# Nanobody substitutions at a mixed polar and nonpolar site on a GCN5 family acetyltransferase

This site on a GCN5 family acetyltransferase from Gammaproteobacteria posed a problem of mixed chemistry. Arginines and acidic side chains lay among aromatic and aliphatic groups, spread over helices, strands and loops. A nanobody had to cover the nonpolar surface while accommodating the polar groups around it. None of the binders was made or assayed, and all structures and binding effects are computed predictions.

Target sequence: MQLVFNPASDARYAESLTLENMSAYYQSRGIEWDHQRFLESWQELDNFEICVDEERVGLVRFSYDQGETTYLRDFQLEPQFQGRGYGSKSISLIKQHARERVCSQIILRVFIENPAVQLYQAHGFSKSSENNGLMEMVCRL

Starting nanobody: QLQLVESGGGLVQAGGSMRLSCAASYNIIWIEMGWHRQAPGKQRELVAKISDGRTSYADSVKGRFTISRDNTKNTVYLQMNSLKVEDTAVYYCAAYPISDYPGYWGQGTQVTVSS

Computed backbone of the complex, before any changes:
């Protein structure tokens, strides 16, 4: 089994997957999907598909402060691939990705009720702050 | 839910200055904030954005507009200098609490630049 990040070109897949996984969180908060902003972000962020043995299983998207911080901006696995250890393996690869860019830390933001918080904590992320139910977590490399 | 209220718009002569404010109902620290504008008959365009103290601007406003924020007041500002007639638009404040797609929007404030 080999998990890799491949450059992503399929913005529609990414948008659909993110909506599928996240829409309930958005609805409970009155957050409105902004398709135009998503397309702008596609041009601004570094976008990858997560693949296991040549099968696309998810999405990971980054931005950077060069030489300091990798921001994990979006991280989604397709529902049928969740709960198989791919989240943990993806986080190991995310850390490698950040080290290759000579970053000293990774920062992400996650809703406090999202079970991914436990996954991040198990892999060296700790809470740095919280704002309106959105948690910022930091992993030092 | 996060609410955004813009203020500071109005009529100004070309070459003049104006400052827009966007008051947020909750803490905006770590939230990407932006100003967009929409001129009559045109698509809405991003003007400026700020995230964690980093800023970016549309080419049409670089050097003339400055986005800033005061996290203690939960307020984002757009300082507009050397205004041109083509800056006439409704200006909207937007907040993106999770990266890059869903957001909150204000009602907009009209800026009219006369020659």
């Amino acid at each position: 089994m080999q998990l890799v990040f491949n450059p992503a070109s399929d913005a529609r897949y990414a948008e659909s997957l993110t909506l599928e996984n996240m829409s309930a969180y958005y609805q409970s908060r009155g957050i409105e999907w902004d398709h135009q902003r998503f397309l702008e972000s596609w041009q601004e962020l570094d976008n990858f598909e997560i693949c296991v043995d040549e099968e696309r299983v998810g999405l990971v998207r980054f931005s950077y402060d060069q030489g300091e911080t990798t921001y994990l901006r979006d991280f989604q696995l397709e529902p049928q691939f969740q709960g198989r250890g791919y989240g943990s393996k993806s986080i190991s690869l995310i850390k490698q990705h950040a080290r290759e860019r000579v970053c000293s830390q990774i920062i992400l933001r996650v809703f406090i009720e999202n079970p991914a918080v436990q996954l991040y904590q198990a892999h060296g992320f700790s809470k740095s702050s919280e704002n309106n139910g959105l948690m910022e977590m930091v992993c030092r490399l | 839910q996060l609410q955004l209220v813009e203020s500071g718009g109005g009529l100004v002569q070309a070459g003049g200055s104006m400052r827009l404010s966007c008051a947020a109902s909750y803490n905006i620290i770590w939230i990407e904030m932006g100003w967009h504008r929409q001129a009559p008959g045109k698509q809405r365009e991003l003007v400026a954005k700020i995230s964690d103290g980093r800023t970016s601007y549309a080419d049409s406003v670089k050097g003339r507009f400055t986005i800033s924020r005061d996290n203690t007041k939960n307020t984002v500002y757009l300082q507009m200098n050397s205004l041109k007639v083509e800056d006439t638009a409704v200006y909207y404040c937007a907040a993106y609490p999770i990266s890059d797609y869903p957001g909150y929007w204000g009602q907009g404030t009209q800026v009219t630049v006369s020659s």

Residues were numbered sequentially along each chain, without an antibody numbering scheme. Each design was compared with the parent sequence, meaning the best one up to that point.

## Asparagine 27 to tryptophan

Changing asparagine 27 to tryptophan in CDR1 weakened predicted binding. Asn27 had rested against target Asn131 and formed backbone hydrogen bonds to Asn131 and Asn132. The design could not be placed reliably, but an indole may be too bulky beside these small polar residues.

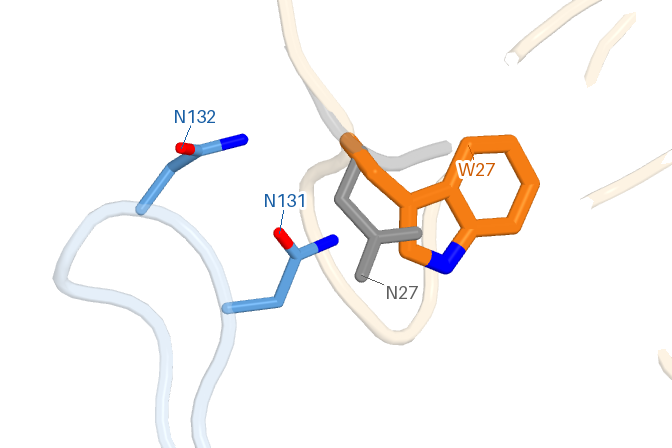
Asparagine 27 (gray) to tryptophan (orange), laid onto the earlier pose beside target Asn131 and Asn132 (blue). Dashes in these pictures mark polar contacts in a single prediction; a bond that most other predictions lack is treated as absent in the text.

## Tyrosine 101 to tryptophan

In CDR3, tyrosine 101 to tryptophan came out behind in the prediction. Tyr101 had contacted target Thr18, Trp33 and Phe38, with a main-chain hydrogen bond to Asp34. No dependable pose emerged, so a poor fit of the larger ring system remained an inference.

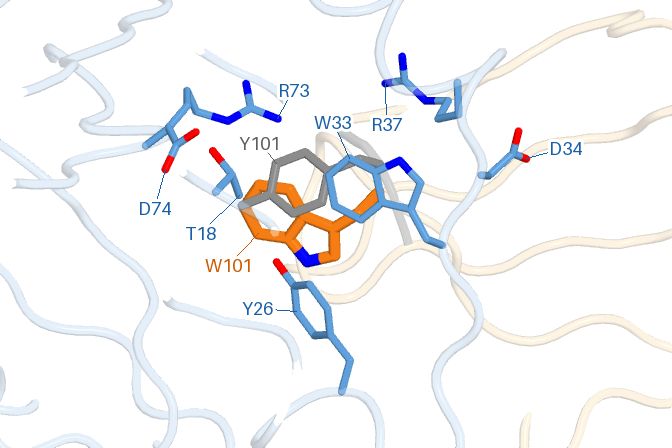
Tyrosine 101 to tryptophan, with target residues including Thr18, Trp33 and Asp34.

## Proline 102 to methionine

Predicted affinity increased with proline 102 to methionine, and the substitution was carried forward. Both CDR3 residues lay against target Tyr26, Ile31 and Trp33. Elsewhere, binder Pro97 gained a backbone hydrogen bond to target Arg109, while salt bridges from binder Glu32 to target Arg37 and binder Lys49 to target Glu44 were lost. Flexible methionine may have fitted the hydrophobic patch better, or removing proline may have let the loop settle.

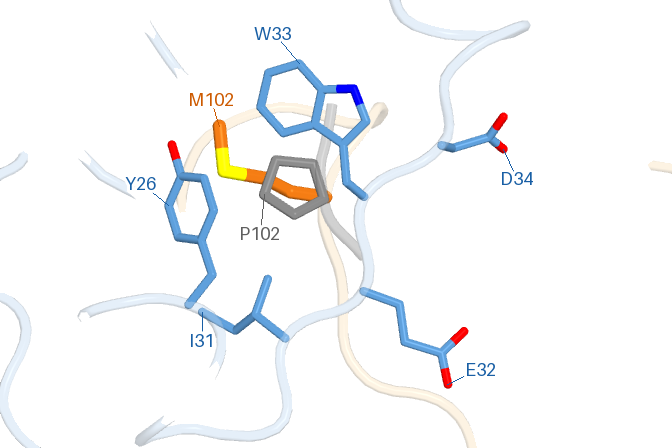
Proline 102 to methionine, near target Tyr26, Ile31 and Trp33.

## Tyrosine 104 to phenylalanine

Tyrosine 104 to phenylalanine was predicted to be harmful. At the end of CDR3, Tyr104 had leaned on target Arg29 and Ile31, and the new design's placement was uncertain. The hydroxyl may have mattered, since Tyr104 hydrogen-bonded to the Arg29 backbone in the starting model, although the parent sequence lacked that bond.

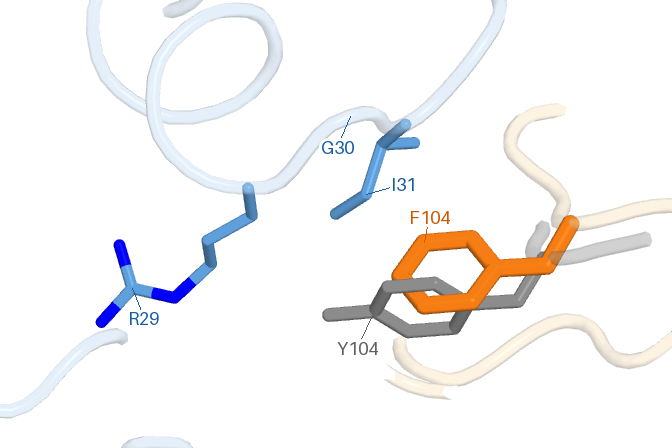
Tyrosine 104 to phenylalanine, beside target Arg29, Gly30 and Ile31.

## Arginine 54 to tyrosine

Predicted binding was much weaker after changing arginine 54 to tyrosine in CDR2. Arg54 had only grazed target Asp65, although the two formed a salt bridge in the starting model. The design gave no reliable pose. Lost charge attraction was plausible, but so slight a contact did not explain the size of the effect.

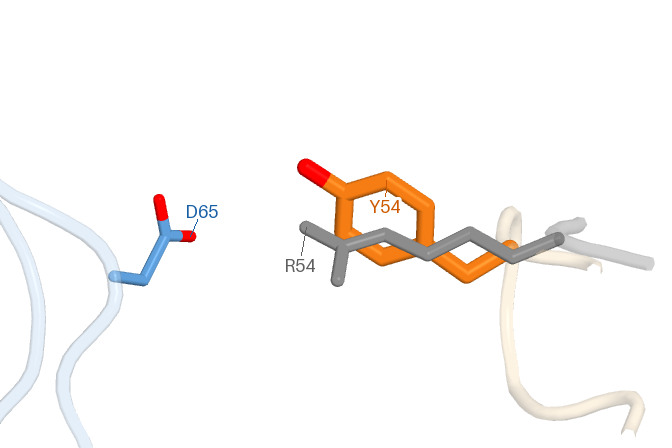
Arginine 54 to tyrosine, with target Asp65.

## Glycine 103 to phenylalanine

The substitution of glycine 103 to phenylalanine came out far behind in the prediction. Gly103 had joined the CDR3 backbone to that of target Glu32 through a hydrogen bond. The new geometry was unresolved, but such a close main-chain approach probably left little room for a ring.

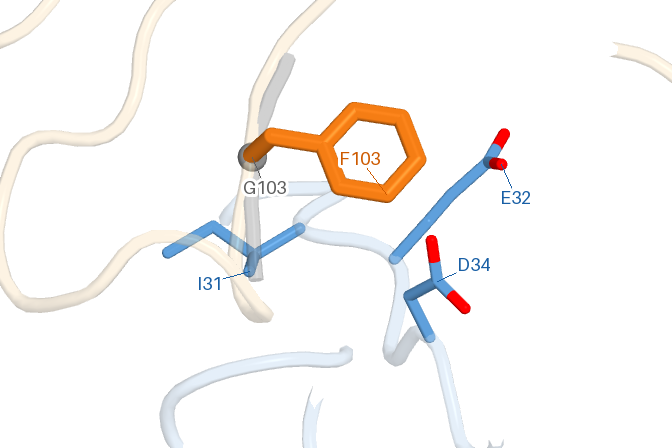
Glycine 103 to phenylalanine, near target Ile31, Glu32 and Asp34.

## Serine 99 to asparagine

Serine 99 to asparagine was predicted to be helpful and joined Met102 in the parent sequence. In CDR3, Ser99 had scarcely reached target Arg73, whereas Asn99 hydrogen-bonded to its backbone. Binder Ile98 also gained contact with target Arg109. The longer amide apparently spanned a gap that the hydroxyl could not.

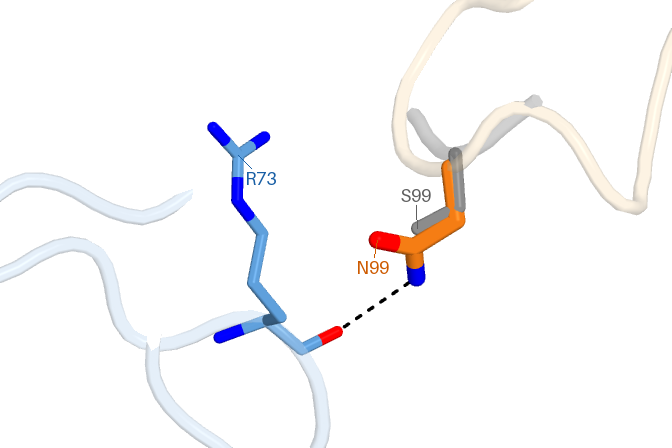
Serine 99 to asparagine, beside target Arg73.

## Tyrosine 101 to threonine

With tyrosine 101 to threonine, predicted affinity decreased. Tyr101 had sat among target Trp33, Arg37, Phe38 and Ser41, hydrogen-bonding to Arg61 and the Asp34 backbone. The pose shifted, and Thr101 touched target Tyr26, Ile31, Glu32 and Trp33 without either bond. Binder Glu32 and Lys49 regained their salt bridges. Together with the tryptophan result, this suggested that tyrosine had the size and polar reach suited to this position.

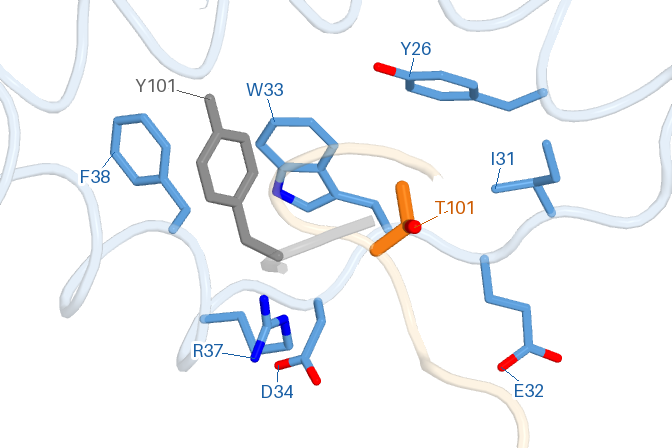
Tyrosine 101 to threonine, with target residues including Trp33, Asp34, Arg37 and Phe38.

## Tryptophan 30 to serine

Changing tryptophan 30 to serine in CDR1 gave weaker predicted binding. Trp30 had covered target Arg109, Ser129, Asn131 and Leu134 and hydrogen-bonded to Ser129. Ser30 kept only the backbone hydrogen bond to Arg109, and binder Ile98 lost its contact with that arginine. Serine was probably too small to cover this face of the strands.

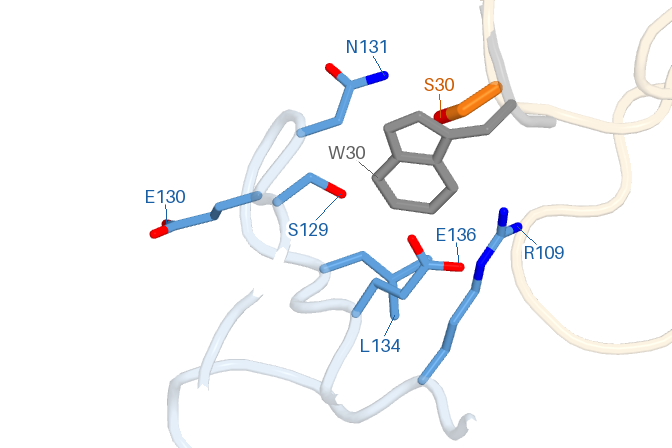
Tryptophan 30 to serine, near target Arg109, Ser129, Asn131 and Leu134.

## Aspartate 100 to glutamate

Predicted affinity decreased sharply with aspartate 100 to glutamate. Both CDR3 residues formed a salt bridge with target Arg37, but Glu100 also lay near the like charge of target Glu44, and binder Ile98 lost contact with target Arg109. The extra methylene may have increased repulsion or displaced the loop, though the contact changes were modest for so large an effect.

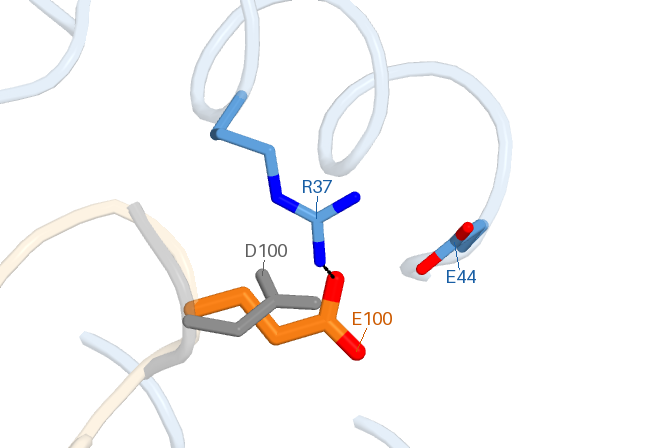
Aspartate 100 to glutamate, with target Arg37 and Glu44.

## Asparagine 27 to serine

Asparagine 27 to serine came out ahead in the prediction and was retained alongside Asn99 and Met102. Ser27 preserved the backbone hydrogen bond to target Asn131. Binder Ile29 gained its own backbone bond to that residue, and binder Asn99 settled against target Arg73. A smaller side chain may have let CDR1 approach more closely, consistent with the tryptophan result here.

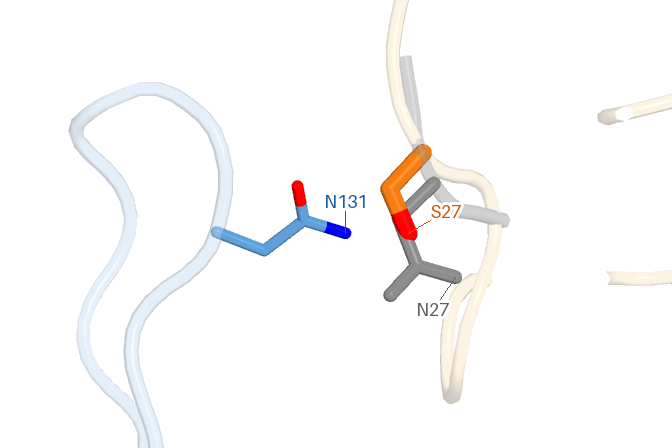
Asparagine 27 to serine, beside target Asn131.

## Isoleucine 31 to serine

In CDR1, isoleucine 31 to serine was predicted to be very harmful. Binder Ile31 had made only marginal contact with target Asn131 and Leu134, and the design could not be positioned with confidence. Those contacts did not account for the loss. Isoleucine may instead have supported the shape of the binder's own loops.

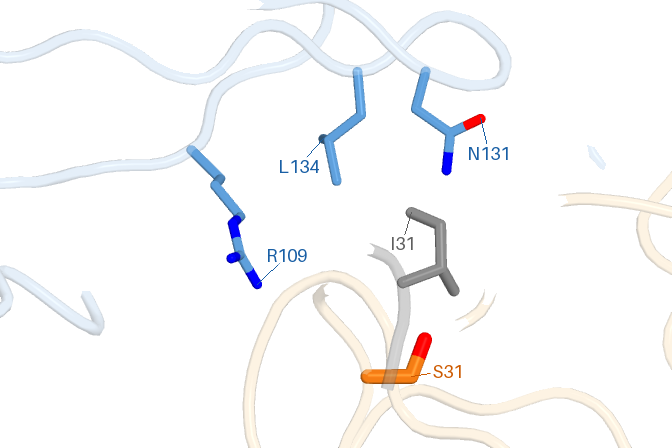
Isoleucine 31 to serine, near target Arg109, Asn131 and Leu134.

## Tryptophan 30 to glutamate

Tryptophan 30 to glutamate made predicted binding much weaker. Glu30 kept the hydrogen bonds to target Arg109 and Ser129, but gave up the indole's broad packing and placed a negative charge near target Glu136. Binder Ile98 and Asn99 also lost contacts. As with serine, hydrogen bonding seemed unable to replace surface coverage, and repulsion probably added to the cost.

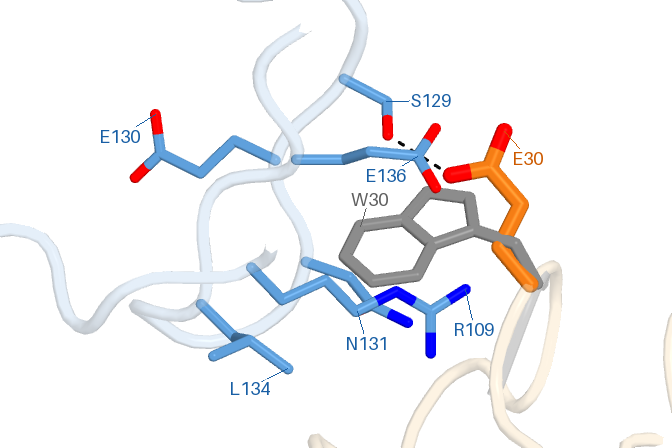
Tryptophan 30 to glutamate, with target residues including Arg109, Ser129 and Glu136.

## Serine 27 to arginine

A large decrease in predicted affinity followed the change of serine 27 to arginine. Ser27 had made a backbone hydrogen bond to target Asn131, and no trustworthy pose was obtained with Arg27. Like tryptophan, arginine may have been too large to allow that approach.

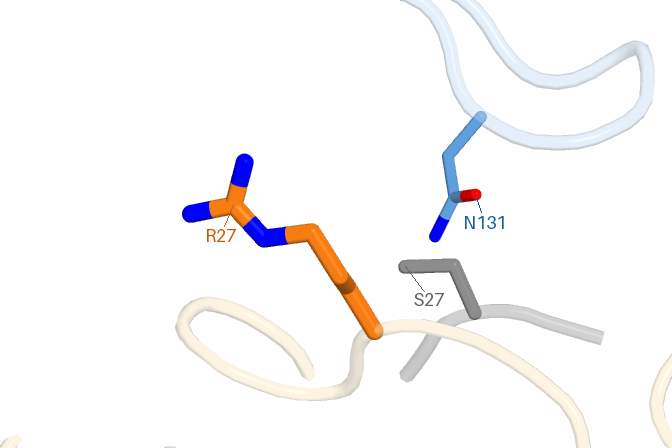
Serine 27 to arginine, beside target Asn131.

## Aspartate 100 to asparagine

The design changing aspartate 100 to asparagine came out far behind in the prediction. Asp100 had formed a salt bridge with target Arg37 while itself lying near target Glu44. Asn100 hydrogen-bonded to both but lost the ion pair. Binder Ile29, Pro97 and Ile98 lost backbone hydrogen bonds, although binder Glu32 and Lys49 regained salt bridges. With the glutamate result, this implied that both charge and length mattered.

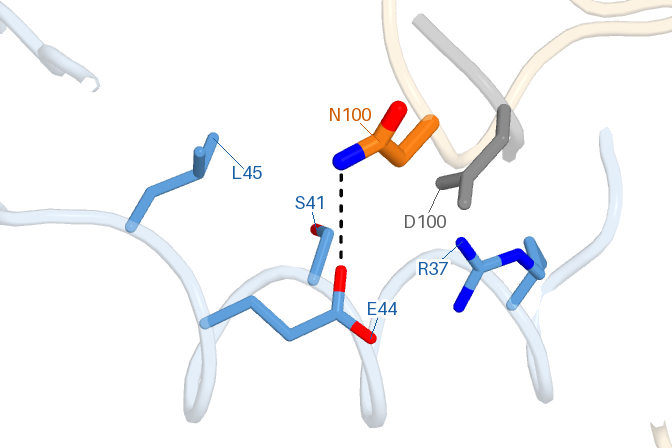
Aspartate 100 to asparagine, near target Arg37, Ser41, Glu44 and Leu45.

## The resulting sequence and its interface

The best design combined asparagine 27 to serine, serine 99 to asparagine and proline 102 to methionine. Its predicted binding was much stronger than that of the starting nanobody, and its interface was modelled with moderate confidence.

Final nanobody: QLQLVESGGGLVQAGGSMRLSCAASYSIIWIEMGWHRQAPGKQRELVAKISDGRTSYADSVKGRFTISRDNTKNTVYLQMNSLKVEDTAVYYCAAYPINDYMGYWGQGTQVTVSS

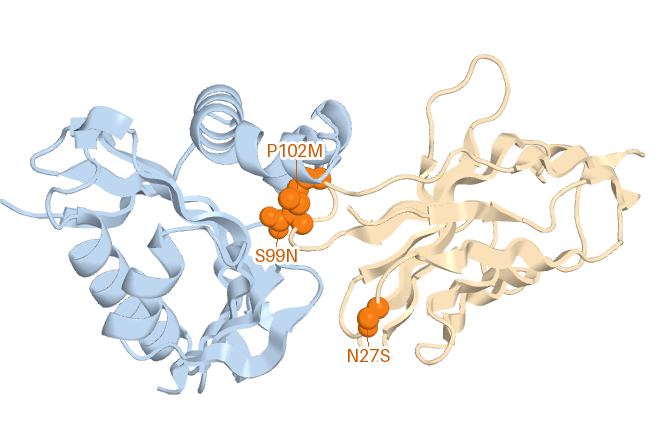
The final complex, with the target pale blue, the binder pale orange and side chains that differ from the start as orange spheres.

The predictions favored an interface carried by CDR1 and CDR3. In CDR1, they preferred a small residue at position 27 beside target Asn131, tryptophan at 30 across the strands, and isoleucine over serine at 31. In CDR3, they favored an amide at 99 reaching the target Arg73 backbone, a short acid at 100 paired with target Arg37, and tyrosine at 101 against target Trp33 and Phe38. Methionine at 102 suited the target's hydrophobic patch, followed by glycine at 103 for backbone pairing and tyrosine at 104. Arginine was preferred to tyrosine at 54 in CDR2.

The predictions disfavored bulk at binder positions 27 and 103, a small or acidic residue at 30, a larger or smaller residue at 101, and lengthening or neutralizing the acid at 100.